Biochemist: The target is a MaoC family dehydratase from Sulfobacillus, possibly just one domain of it, and the binder is a 64-residue minibinder.

Target sequence: MYFEEFRPGTAYTLRPIEVTEQAILQFASVFDPQRIHLDPEFARKGPFGGLIASGYHTLSWVWSRWIEANVLGDESMGGPGLDRVEWLAPVRPGDTLTTVVTITSVRRSKSRPRGIVSMHFEVVNQDGTRVMAYDAAALVRLRPEEEG

Starting binder: MRMLTARELLRIAKRVAKENRGKSDREVERAIRRELRRRGEPPIAAANLARVLLERIREEEAEQ

Where do they meet?

Structural biologist: On a mostly helical stretch of the target from E21 to K45, with P33 and D39 in loops. Every structure and outcome here is a prediction, with no measured affinity behind it. Each round modifies the running best and is compared with it.

Biochemist: What comes of the binder's L to P at position 4, A to L at position 6 and A to G at position 13?

Structural biologist: L4 grazes target Q22 and L25. A6, in helix 1, lies against target P40 and hydrogen-bonds through its backbone to E21, while A13 has no steady contact. The predicted effect is strongly negative, with no reliable pose. Crowding at 6 or a backbone disturbed by proline or glycine could be responsible.

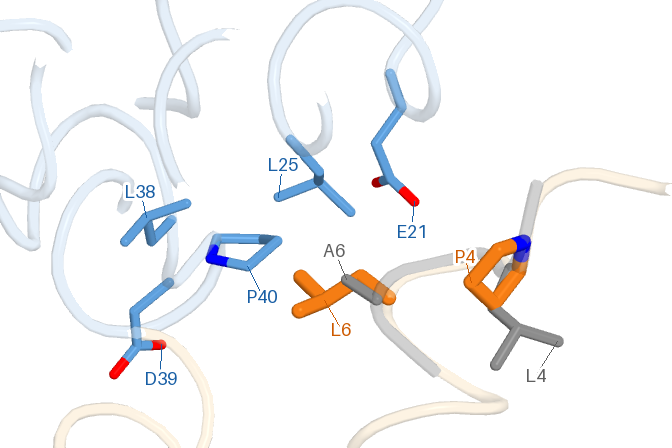
Binder A to L at position 6 and L to P at position 4 on the earlier pose, with old side chains gray, new ones orange and target E21, L25 and P40 among the residues in blue. The close-ups each come from a single predicted structure, whose polar contacts are dashed; the text goes by what most predictions agree on, which may be fewer bonds.

Biochemist: And E to Q at position 55 with E to D at position 59?

Structural biologist: Both helix 3 glutamates form salt bridges with target R35, and E59 also sits near the like-charged target D39. Predicted affinity rises, making this the running best. Q55 still rests on R35 and D59 keeps its bridge, though binder R51 loses a hydrogen bond to target P33's backbone. Shorter D59 avoids D39, so reduced repulsion may contribute.

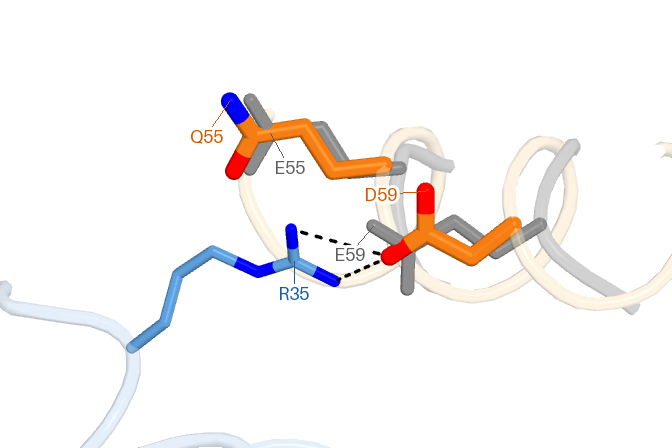
E to Q at position 55 and E to D at position 59, beside target R35.

Biochemist: What about T to S at position 5 and R to F at position 56?

Structural biologist: T5 touches target Q22. R56 lies against target D39 and E41, bridging to D39 despite the positive R35 and K45 nearby. The pair is predicted to be very damaging, and no dependable pose emerges. Phenylalanine cannot pair with an acid, which is a plausible cause.

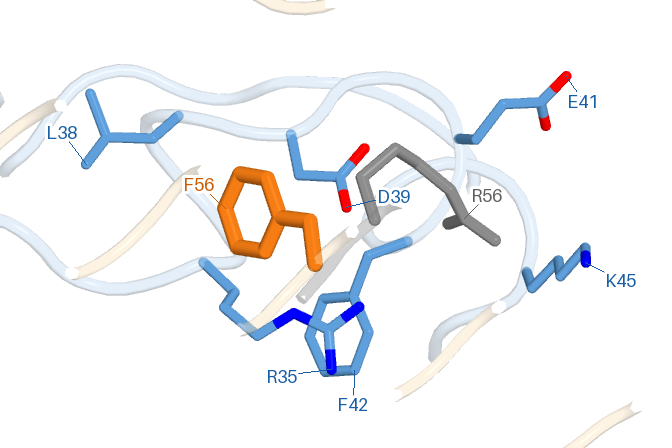
R to F at position 56, near target D39 and E41.

Biochemist: Suppose T to S at position 5 comes with P to I at position 42?

Structural biologist: T5 meets target Q22, while loop residue P42 has no stable contact. This is predicted to be tolerated, without displacing the running best. S5 skims target E21, Q22 and L25, and I42 skims V30. That points toward F56 as the previous round's problem.

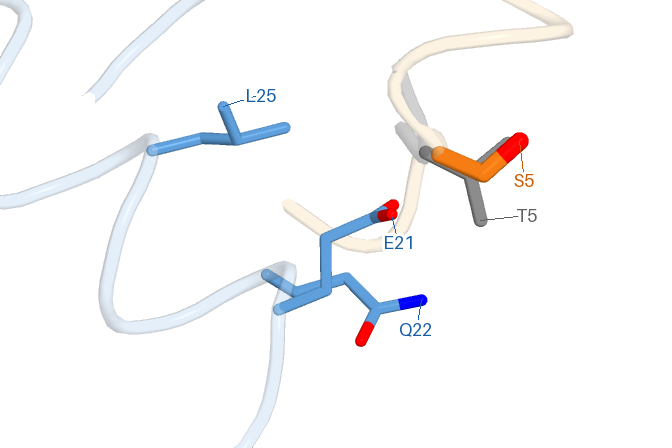
T to S at position 5, with target E21, Q22 and L25.

Biochemist: How about I to L at position 44 and D to Q at position 59?

Structural biologist: I44 packs against target V30, and D59 pairs with target R35. The variant is expected to be a much weaker binder. L44 retains its contact, whereas Q59 offers R35 only a hydrogen bond, so losing the charge pair is the likelier cost.

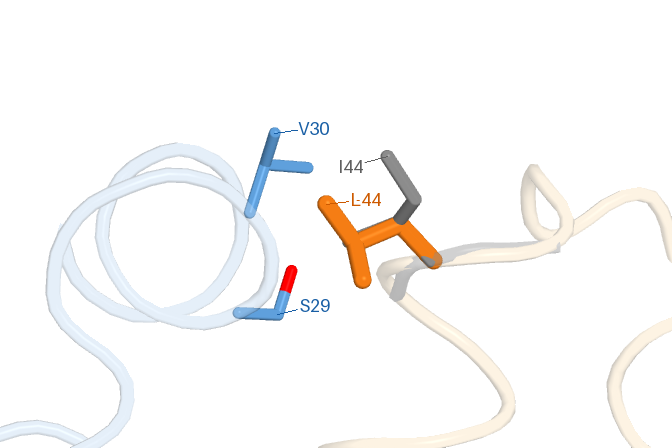
I to L at position 44, by target S29 and V30.

Biochemist: Then A to S at position 45 and L to Q at position 49?

Structural biologist: Both original residues rest on target S29. The variant underperforms in silico. S45 gains a hydrogen bond to S29, and Q49 still touches it. Burying polar groups here may cost more in lost hydration than that bond repays.

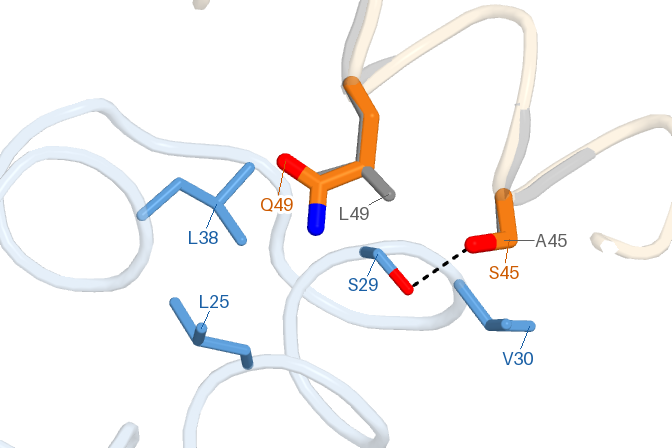
A to S at position 45 and L to Q at position 49, around target S29.

Biochemist: What of I to E at position 44, R to H at position 51 and D to S at position 59?

Structural biologist: I44 covers target V30, R51 brushes P33 and D59 bridges to R35. Predicted affinity falls sharply, and the placement becomes uncertain. Putting a charge beside valine and removing the salt bridge could both hurt.

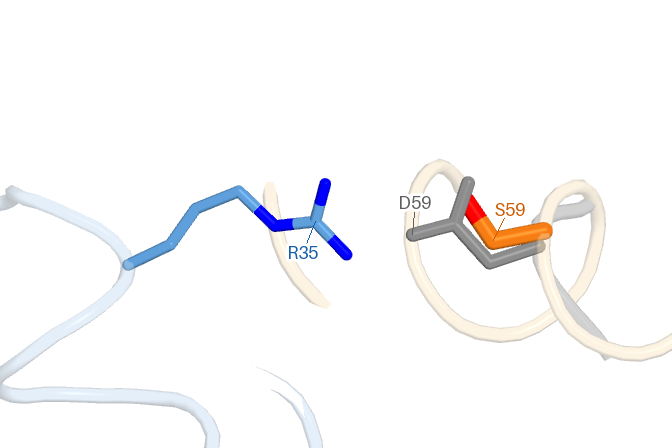
D to S at position 59 on the earlier pose, near target R35.

Biochemist: And Q to A at position 55 with D to A at position 59?

Structural biologist: Both residues engage target R35, one by packing and one by charge. The predicted effect is heavily negative, with no credible binding geometry. Two alanines probably leave that arginine with too little support.

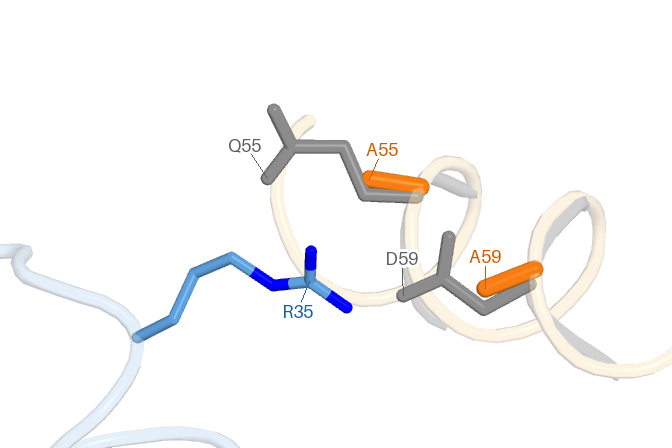
Q to A at position 55 and D to A at position 59 on the earlier pose, facing target R35.

Biochemist: What follows from I to T at position 44, L to F at position 49 and D to I at position 59?

Structural biologist: The originals contact target V30, S29 and R35, respectively. This design badly underperforms in silico and finds no convincing pose. Again the acid at 59 is gone, though polarity at 44 or bulk at 49 could share the blame.

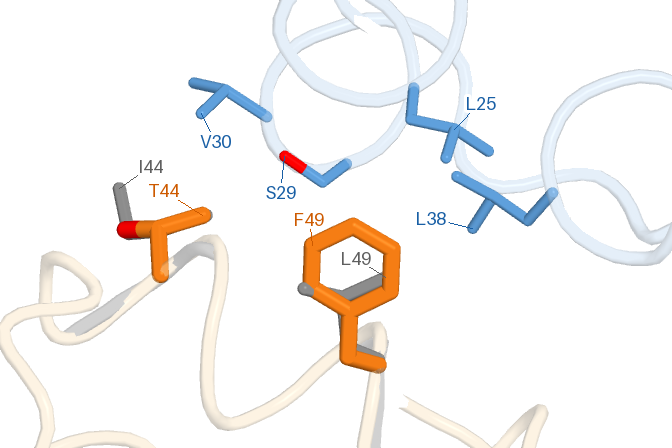
I to T at position 44 and L to F at position 49, near target S29 and V30.

Biochemist: How about R to F at position 51, R to Y at position 56 and E to I at position 63?

Structural biologist: R51 grazes target P33, while R56 and E63 bridge to target D39 and K45. A far weaker binder is expected, with its position unresolved. Removing the charges behind two salt bridges seems a sufficient explanation.

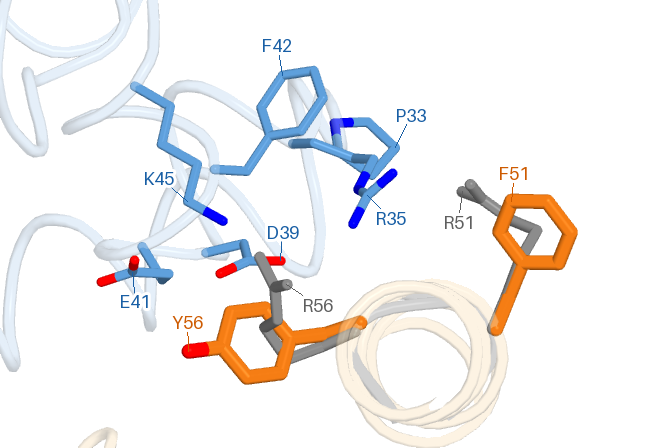
R to F at position 51 and R to Y at position 56 on the earlier pose, with target P33, D39 and E41.

Biochemist: And the binder's R to A at position 21, E to Y at position 41 and P to I at position 42?

Structural biologist: All three sit in loops without steady target contact. The set is predicted to be advantageous and becomes the running best. Only I42 reaches the target, lightly, at V30. The contacts don't explain the gain.

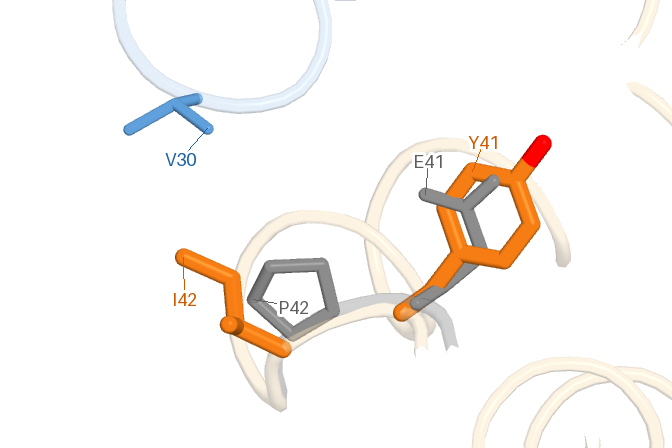
E to Y at position 41 and P to I at position 42, with target V30.

Biochemist: What about N to L at position 48, V to L at position 52 and R to F at position 56?

Structural biologist: N48 hydrogen-bonds to target S29's backbone and touches P33. V52 nestles against target R35 and L38, and R56 pairs with D39. Predicted affinity drops steeply, leaving no trustworthy pose. The replacements can make neither polar interaction, and L52 might be too large.

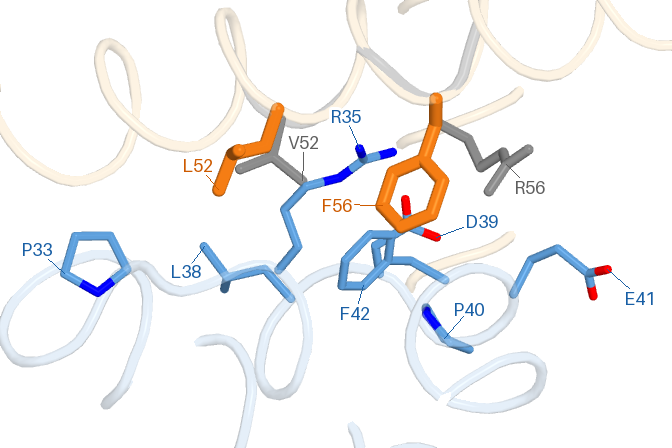
V to L at position 52 and R to F at position 56 on the earlier pose, by target R35, L38 and D39.

Biochemist: Then M to L at position 3 and A to R at position 6?

Structural biologist: M3 spans target Q22, L25 and Q26, while A6 meets E21 and P40. The predicted effect is severely negative. L3 keeps only Q26. R6 contacts target L25 and P40 and bridges to D39, but loses the backbone bond to E21. Binder L4 gains a backbone bond to target Q22 as T5 leaves it, and binder D59 nears target D39. The new bridge apparently cannot offset this rearrangement.

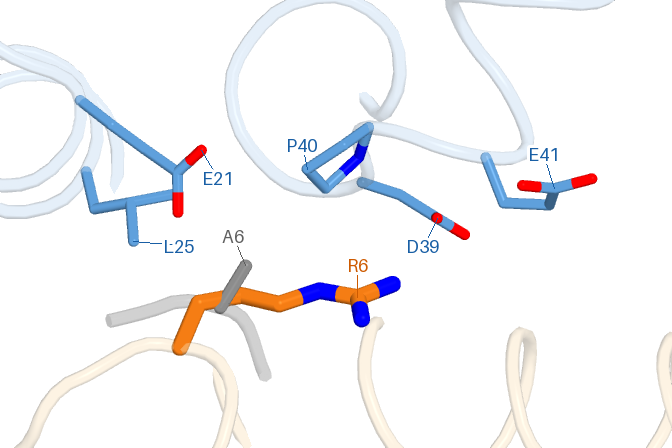
A to R at position 6, among target E21, L25, D39 and P40.

Biochemist: What of L to Y at position 4 and I to L at position 44?

Structural biologist: L4 brushes target Q22 and L25, and I44 sits on V30. Predicted affinity is about level, so the running best stays. Both replacements preserve those contacts, which suggests Q59 caused the earlier loss with L44.

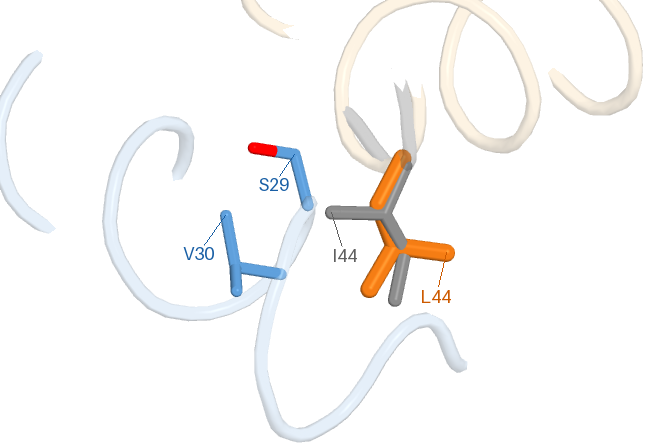
I to L at position 44, beside target S29 and V30.

Biochemist: And L to Q at position 4 with R to K at position 56?

Structural biologist: L4 has only slight contact, while R56 packs against target D39 and E41 and bridges to D39. The pair is predicted to be highly damaging. Q4 remains peripheral, and K56 bridges to both acids but no longer packs against E41. Arginine's broad, flat tip may matter beyond its charge, though Q4 cannot be cleared.

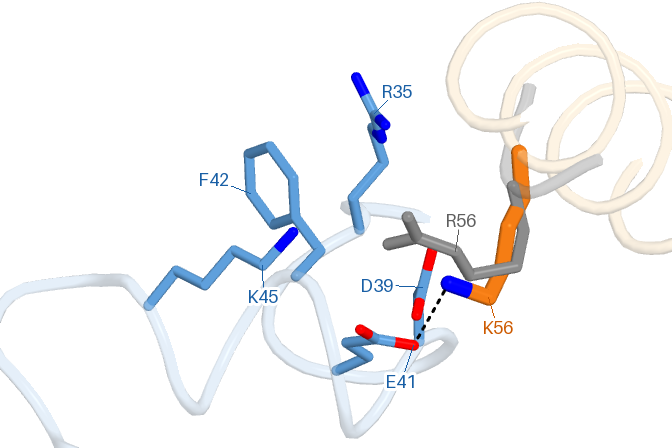
R to K at position 56, near target D39 and E41.

Biochemist: How about M to G at position 1 and T to S at position 5?

Structural biologist: M1 has no lasting contact, and T5 leans on target Q22. This version outperforms in silico and takes over as the running best. G1 stays free, while S5 just skims target E21 and L25. These contacts offer no clear reason.

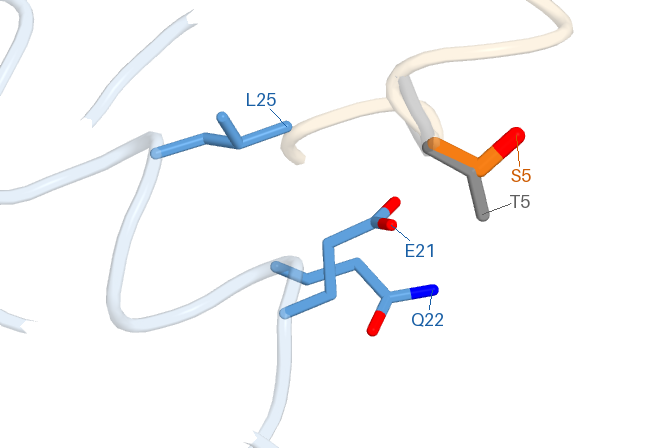
T to S at position 5, alongside target E21, Q22 and L25.

Biochemist: What about L to W at position 49 and Q to E at position 55?

Structural biologist: L49 rests on target S29, and Q55 on R35. Predicted affinity falls. W49 extends its contacts to target L25 and L38, and E55 restores a bridge to R35, but binder A6 loses its backbone bond to target E21. The large ring may nudge helix 1 aside.

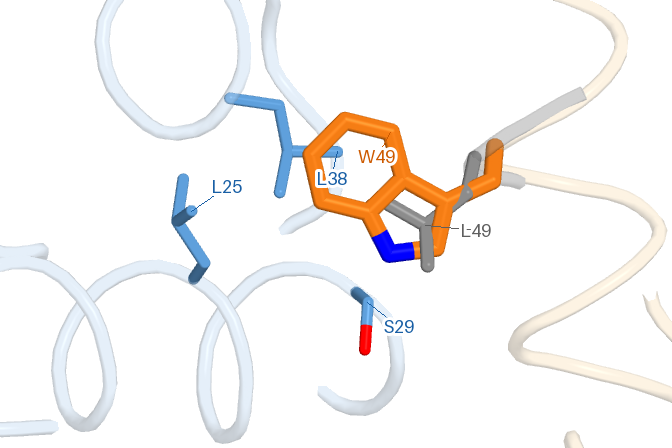
L to W at position 49, with target L25, S29 and L38.

Biochemist: And Q to A at position 55 with R to L at position 56?

Structural biologist: Q55 packs against target R35, and R56 against D39 and E41. The result is expected to be a much weaker binder. A55 hardly reaches R35, and L56 touches D39 without a salt bridge, so lost packing and charge pairing probably both count.

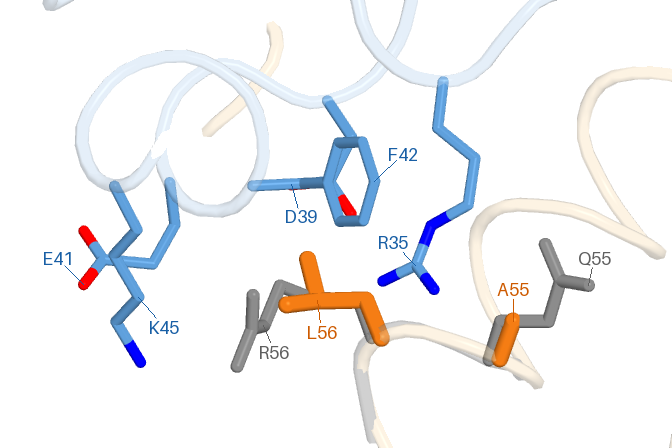
Q to A at position 55 and R to L at position 56, near target R35, D39 and E41.

Biochemist: Which design is best overall?

Structural biologist: The one carrying G1, S5, A21, Y41, I42, Q55 and D59. It is predicted to bind far better than the start, with a confident interface that again includes binder R51's hydrogen bond to target P33.

Final binder: GRMLSARELLRIAKRVAKENAGKSDREVERAIRRELRRRGYIPIAAANLARVLLQRIRDEEAEQ

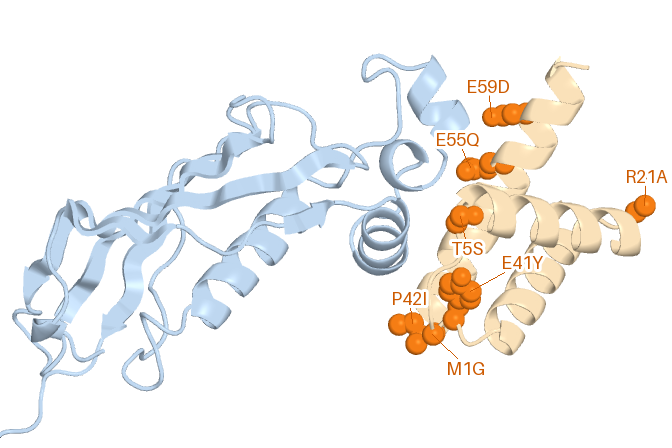
The final complex, with the target pale blue, the binder pale orange and side chains that differ from the start as orange spheres.

Biochemist: So what does this target want?

Structural biologist: The predictions favor a helix with matched charges: binder D59 for target R35, R56 for D39 and E63 for K45, with neutral Q55 lying against R35. They favor compact nonpolar residues at 44, 45, 49 and 52 against target V30, S29 and L38, with isoleucine or leucine at 44, and N48 bonding to S29's backbone. Near the binder's N-terminus, they favor M3 across target Q22, L25 and Q26, and small A6 by E21 and P40.

Since mutations always come in groups, individual contributions remain inferences. Still, the predictions argue against replacing R56, even with lysine, removing the acid at 59, enlarging 6 or 49, or making 45 and 49 polar. An added salt bridge or hydrogen bond is no guarantee of better predicted binding, especially when an existing contact is lost.